# Nanobody mutations against a DUF4878 domain-containing protein

The target is a DUF4878 domain-containing protein.

Target sequence: MRRKPTALALAVALAAAFAACGESDQEQAREVAQDYVEASNEGDFEAVCELYSQQFIEELGVGDCAAFVEENSSGAESELELVDVRAREDVATADIDIVSEGGGPIRVGLRMELNDADEWEIVSLQ

Starting nanobody, numbered sequentially along the chain: QVQLVESGGGSVQAGGSLRLSCVASGDTFRINIMGWFRQAPGKEREGVAALSKIDGSTYYADSVKGRFTVSLDNAKNTVYLQMNSLKPEDTALYYCAASLFWGRVNIKPSQYSYWGQGTQVTVSA

Structure prediction before any mutation:
Amino acid sequence: MRRKPTALALAVALAAAFAACGESDQEQAREVAQDYVEASNEGDFEAVCELYSQQFIEELGVGDCAAFVEENSSGAESELELVDVRAREDVATADIDIVSEGGGPIRVGLRMELNDADEWEIVSLQ
Amino acid sequence: QVQLVESGGGSVQAGGSLRLSCVASGDTFRINIMGWFRQAPGKEREGVAALSKIDGSTYYADSVKGRFTVSLDNAKNTVYLQMNSLKPEDTALYYCAASLFWGRVNIKPSQYSYWGQGTQVTVSA
């Protein structure tokens, strides 16, 4: 007697479709911005540079991105704080405060764009 | 892509004044620090003055403090170098440069990604 697994196959396909929820573009862009802030604050400059687009790295004109970022960071006297992230289509911006001793916070920005792999990359600092 | 064009160079007698201008064009919202550098014949390029577009802070070489002032007109994407009390040793080709990075304002040439073609300043004794 042949069993018909059609209902099981349909249930598996429907379950796979319902389980295929992903993060919004807003949440994915926020995650990249948060990773940038955390890596910067931890001094993991290799991780910082992995978030830059290749074109941005080339535009900086440096042979060693991690060494460049380390030399140019504000150092241990300041920290970055993520303030806001807004994504629209394939562009996102993040507002970041640079918080240091002896001064008020300074607001700066990240511009991020989706690459061909649908991953957010940092393309400029503002 | 950023382009920088200097102007305002020329010849002046010692004790005189000049004002250099540097107009930025292209993706100028990406510029975070603007600097002035100079190179005399047979010498290495040296930093003169810089200004952060982020917080307005400035940095000056010791040799120009009190005589030179860097300033910015954001609306025109133009940085200026007011040079007063000029001396023969100020004779050089003056370059404008731009940094794309947030870091502390500085006059290290390696920190700058875009450069102008330069404007000549000649100071006669």

All structures here are computer models, and each effect on binding is predicted from them rather than measured.

## CDR3 and the target's helices

The first mutant carries L100S in CDR3, and its predicted effect is strongly negative. In the starting design, binder Leu100 rests against Phe56 and Glu59 on a target helix; with serine, the complex cannot be modelled reliably. A small polar side chain probably cannot replace leucine's nonpolar cover over the phenylalanine ring. The starting design remains the running best.

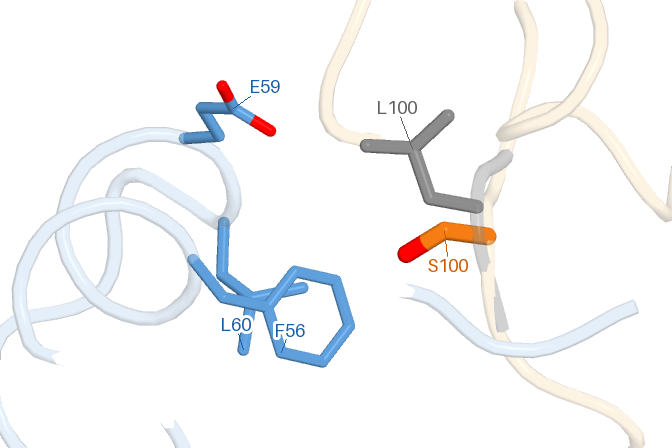
L100S is shown with the old side chain in gray, the new one in orange, and target Phe56, Glu59 and Leu60 in blue. Only one of the repeated predictions is pictured each time, with dashes for its possible hydrogen bonds; some don't hold up in repeat predictions, and the text doesn't count them.

Combining L100V, F101L and Y114L in CDR3 has a negative predicted effect. Binder Val100 keeps target Phe56 but no longer reaches Glu59. Like the phenylalanine it replaces, binder Leu101 meets target Phe68, Val69 and Asn72, but it trades Leu125 for Phe56 and Leu60. Binder Leu114 only grazes target Glu59, losing tyrosine's hydrogen bond and packing, while binder Gln111 gains contact with target Glu71. A looser hold around Glu59 may explain the result, though no single mutation can be blamed.

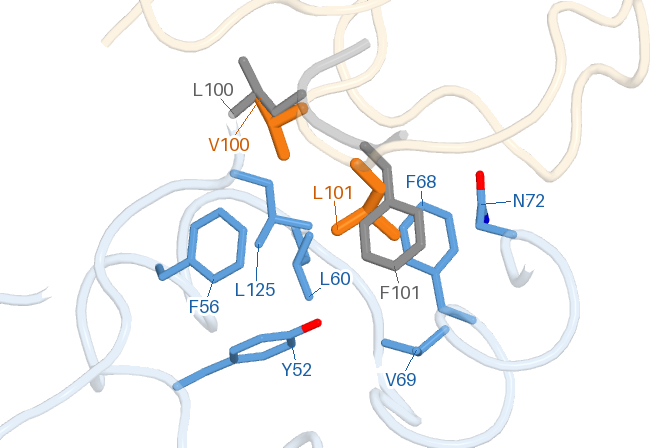
F101L and L100V are shown among target residues including Phe56, Leu60, Phe68, Val69, Asn72 and Leu125.

## CDR1 and the target's C-terminus

With F29Y in CDR1, the predicted effect is neutral. Binder Phe29 only brushes target Gln126, and tyrosine lies more fully against it. Elsewhere, binder Ser113 loses its hydrogen bond to the backbone of target Leu60. These changes may offset each other or simply matter little, and the mutation is not kept.

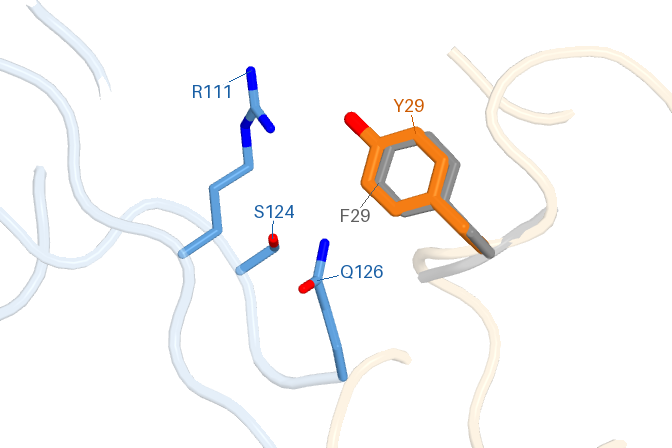
F29Y is shown near target Arg111, Ser124 and Gln126.

N32S, in the same loop, gives a negative predicted effect. Binder Asn32 hydrogen-bonds to the backbone of Leu125 in the target's last strand, whereas serine finds no lasting contact. Serine can also form hydrogen bonds, but it is probably too short to span this gap. Asn32 stays.

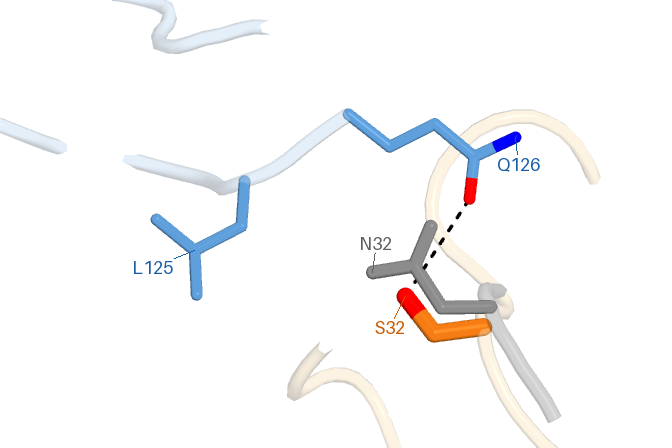
N32S is shown beside target Leu125 and Gln126.

## CDR3 across the strands and helices

The next mutant brings together W102Y, S110I and Y114N in CDR3, and the predicted effect is strongly negative. In the running best, binder Trp102 lies against target Tyr36 and the strand residues Val108, Gly109, Leu110 and Leu125. Binder Ser110 skims target Phe68, and binder Tyr114 hydrogen-bonds to target Glu59. The mutant yields no dependable binding geometry. Tyrosine may be too small for the nonpolar surface that tryptophan covers, but the other mutations could contribute as well.

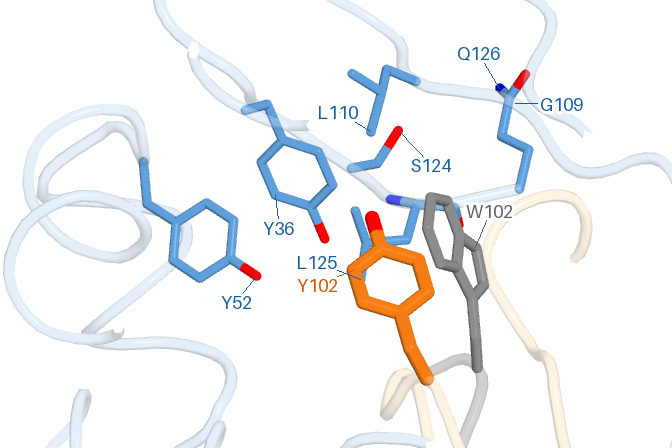
W102Y is overlaid on the earlier design's pose, among target residues including Tyr36, Gly109, Leu110 and Leu125.

For S113G, also in CDR3, the predicted effect is large and negative. Binder Ser113 hydrogen-bonds to the backbone of target Leu60, while glycine makes only glancing contact with Leu60 and Gly61. Binder Asp55 also leaves target Ile106, binder Trp102 leaves target Gly109, and binder Tyr114 loses its hydrogen bond to target Glu59. Such scattered losses suggest that glycine's flexibility lets the loop shift and alters how the nanobody sits.

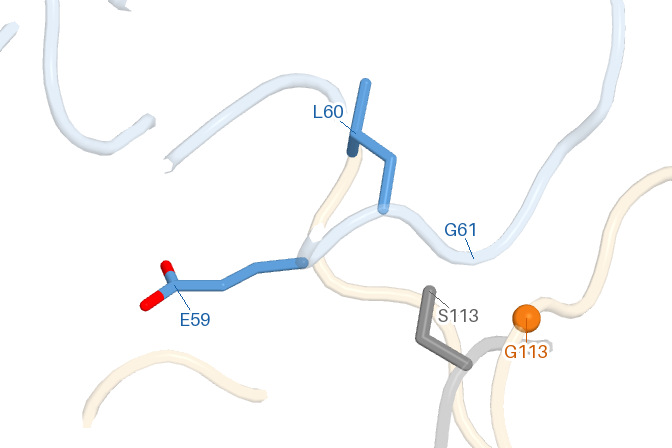
S113G is shown next to target Glu59, Leu60 and Gly61.

L100F puts an aromatic ring into CDR3, with a strongly negative predicted effect. The ring keeps leucine's contact with target Phe56 but meets Leu60 in place of Glu59. Binder Ser110 gains a hydrogen bond to target Glu71, yet binder Lys108 loses its salt bridge to that residue. The hydrogen bonds from binder Arg30 to the target Val123 backbone and from binder Tyr114 to target Glu59 also disappear. The extra bulk seems to push other pairs out of alignment. The running best is still the starting design.

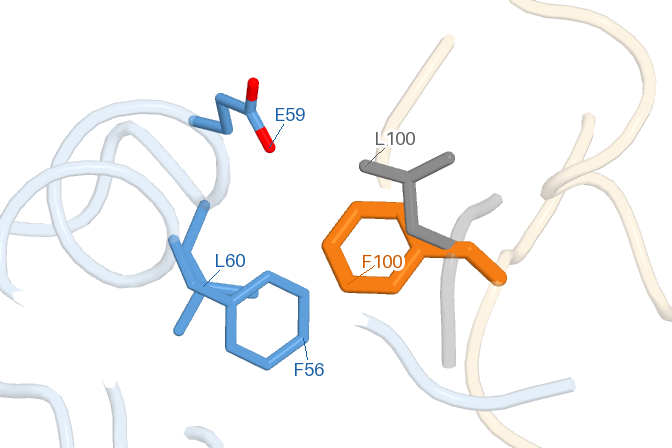
L100F is shown with target Phe56, Glu59 and Leu60.

## Around the rim of the interface

F29S shortens a CDR1 side chain, and the predicted effect is positive. Binder Phe29 has only marginal contact with target Gln126, and serine's contact with Leu125 and Gln126 is similarly faint. Binder Ser113 even loses its hydrogen bond to the target Leu60 backbone, so the contacts do not explain the gain. This mutant becomes the running best.

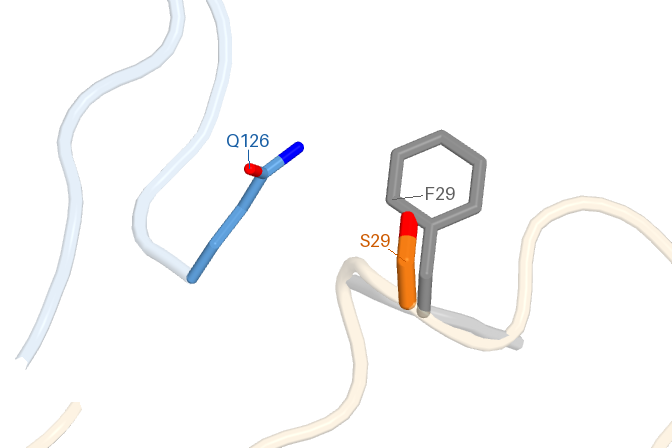
F29S is shown beside target Gln126.

On that background, S29R in CDR1 with R104P and Q111Y in CDR3 produces a positive predicted effect. Binder Arg29 remains peripheral, just reaching target Gln126. Binder Pro104 settles against Ser74 in a target loop, where arginine only skimmed Asn72 and Ser74. Binder Tyr111 keeps glutamine's contact with target Asn72 and adds Phe68. Binder Lys108 gains a hydrogen bond to target Asn72, while binder Tyr114 loses its packing against target Glu59.

Aromatic contact with Phe68 and a stiffer loop are both plausible benefits, but this mutant cannot separate them. All three mutations enter the running best.

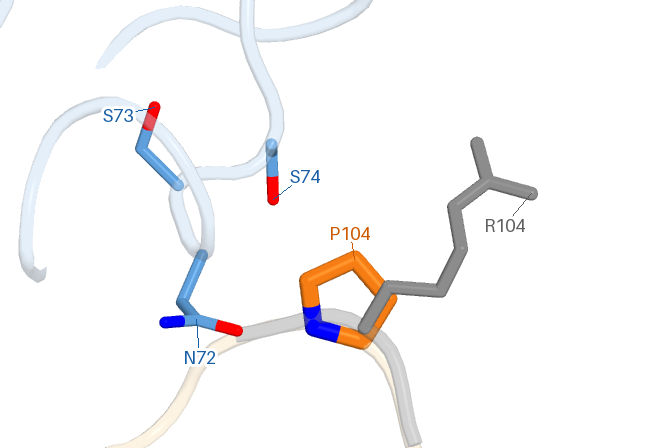
R104P is shown with target Asn72, Ser73 and Ser74.

I54V in CDR2 leaves the prediction essentially unchanged. Binder Ile54 sits against Val108 on a target strand, and the shorter valine touches Ile106 and Val108 only lightly. Binder Tyr114 regains its packing against target Glu59, while binder Arg29 comes near target Arg111, a potentially repulsive pairing. This edge appears to tolerate a slightly smaller side chain, but Ile54 is retained.

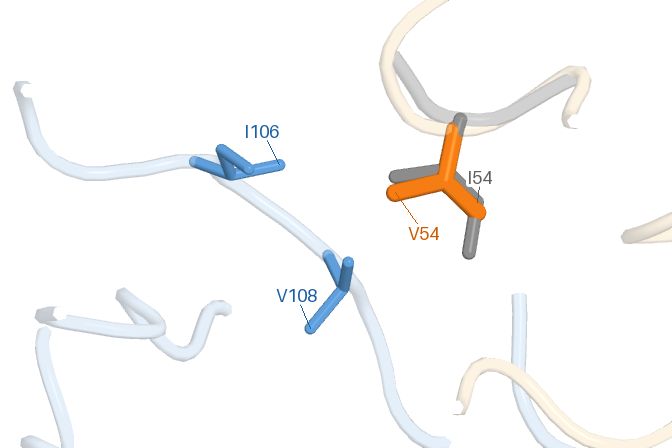
I54V is shown beside target Ile106 and Val108.

## The centre of CDR3 and the base of CDR1

The predicted effect of L100W is strongly negative. Binder Leu100 still lies against target Phe56 and Glu59 in the running best, but with tryptophan the nanobody has no reliable placement. The large indole probably overfills the site. Together with serine and phenylalanine, it suggests that this position needs both nonpolar character and a particular size.

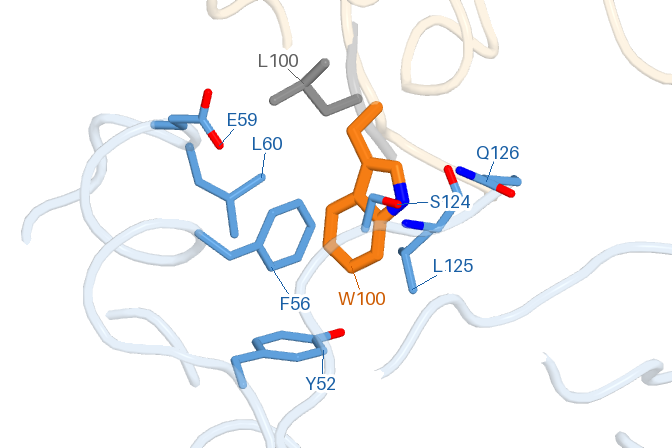
L100W is overlaid on the earlier design's pose, among target residues including Tyr52, Phe56, Glu59, Leu60 and Leu125.

I33G removes a side chain from CDR1 and has a positive predicted effect. Neither isoleucine nor glycine makes a persistent contact with the target, so direct contacts offer no explanation. Glycine might give the neighbouring binder Asn32 or CDR3 room to settle, though that is conjecture. Gly33 is carried into the running best.

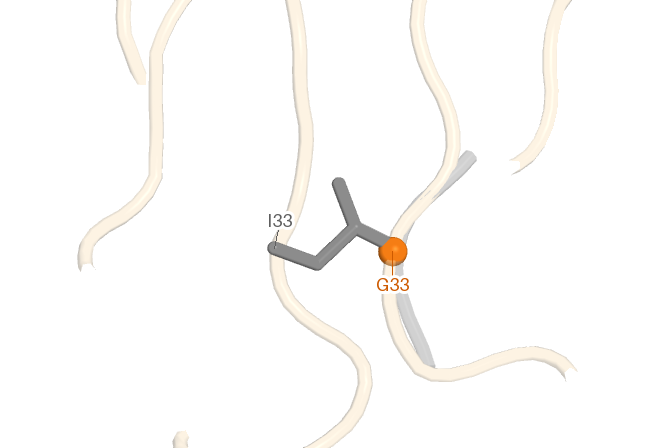
I33G is shown with no target residue near enough to be drawn.

## CDR3 around target Phe68 and Phe56

Y111Q restores the starting residue at this CDR3 position, and the predicted effect is strongly negative. Binder Tyr111 lies against target Phe68 and Asn72; glutamine hydrogen-bonds to Asn72 but gives up Phe68. Binder Lys108 also loses its hydrogen bond to target Asn72. This single mutation isolates the value of Tyr111 in the running best, probably because its ring covers helix surface that glutamine cannot.

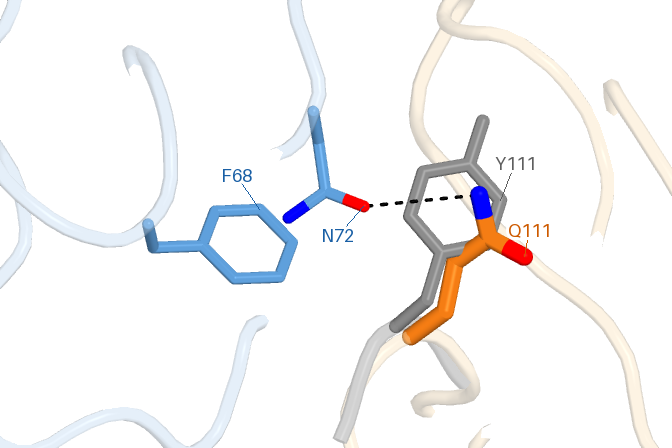
Y111Q is shown with target Phe68 and Asn72.

L100F is now made in the updated running best, where it again has a large negative predicted effect. Whereas binder Leu100 contacts target Phe56 and Glu59, the ring this time keeps only Glu59, and binder Tyr114 loses its hydrogen bond to that glutamate. That bond breaks in both backgrounds, supporting the idea that phenylalanine fits poorly against this helix.

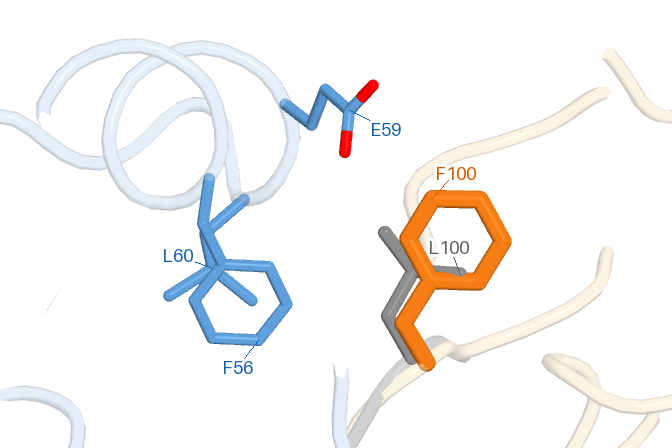
L100F is shown alongside target Phe56, Glu59 and Leu60.

For the CDR3 mutant with F101L, W102V and S113K, the predicted effect is strongly negative. In the running best, binder Phe101 spans target Phe68, Val69, Asn72 and Leu125, and binder Trp102 covers target Tyr36 and the nearby strands. Binder Ser113 hydrogen-bonds to the backbone of target Glu59 and Leu60. No trustworthy arrangement emerges for the mutant. Shrinking both aromatics probably removes much of the nonpolar core, and lysine may not fit where serine does, but their separate costs are unknown.

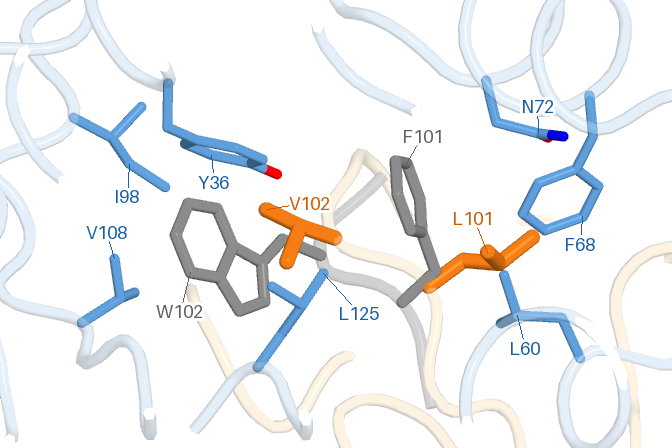
W102V and F101L are overlaid on the earlier design's pose, among target residues including Tyr36, Phe68, Asn72, Val108 and Leu125.

## The whole interface

The overall best design carries F29R, I33G, R104P and Q111Y. Relative to the start, its predicted effect is strongly positive, and its interface is modelled with confidence.

Final sequence: QVQLVESGGGSVQAGGSLRLSCVASGDTRRINGMGWFRQAPGKEREGVAALSKIDGSTYYADSVKGRFTVSLDNAKNTVYLQMNSLKPEDTALYYCAASLFWGPVNIKPSYYSYWGQGTQVTVSA

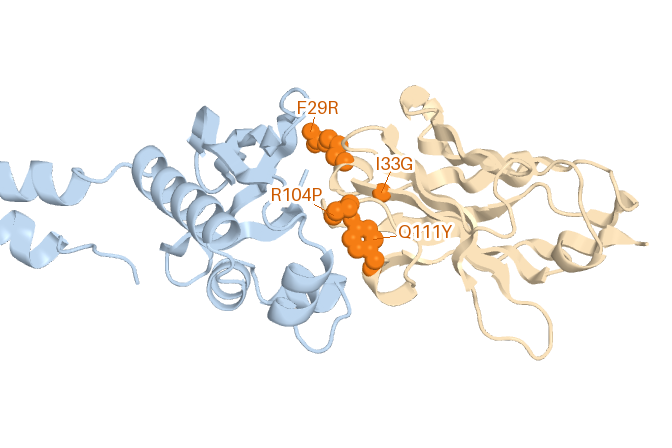
The final complex is shown with the target in pale blue, the binder in pale orange, and the side chains that differ from the start as orange spheres.

The predictions favor a nonpolar CDR3 core of closely matched shape. Binder position 100 is best as a medium-sized leucine against target Phe56 and Glu59, and position 111 as an aromatic tyrosine against target Phe68 and Asn72. Binder Phe101 and Trp102 supply broad rings across the helix and strand surfaces, although both are mutated only in combination with other positions.

Around that core, the models favor polar side chains that reach their partners: binder Asn32 and Ser113 for the target backbone, and binder Tyr114 for target Glu59. Binder Arg30 and Lys108 form salt bridges with target Glu59 and Glu71, respectively, but are never varied. Binder positions 29 and 54 appear more tolerant, glycine is preferred to isoleucine at 33, and proline is accommodated at 104.

The predictions argue against serine or a bulky aromatic at binder position 100, serine at 32, glutamine at 111, glycine at 113, and combinations that shrink Phe101 or Trp102.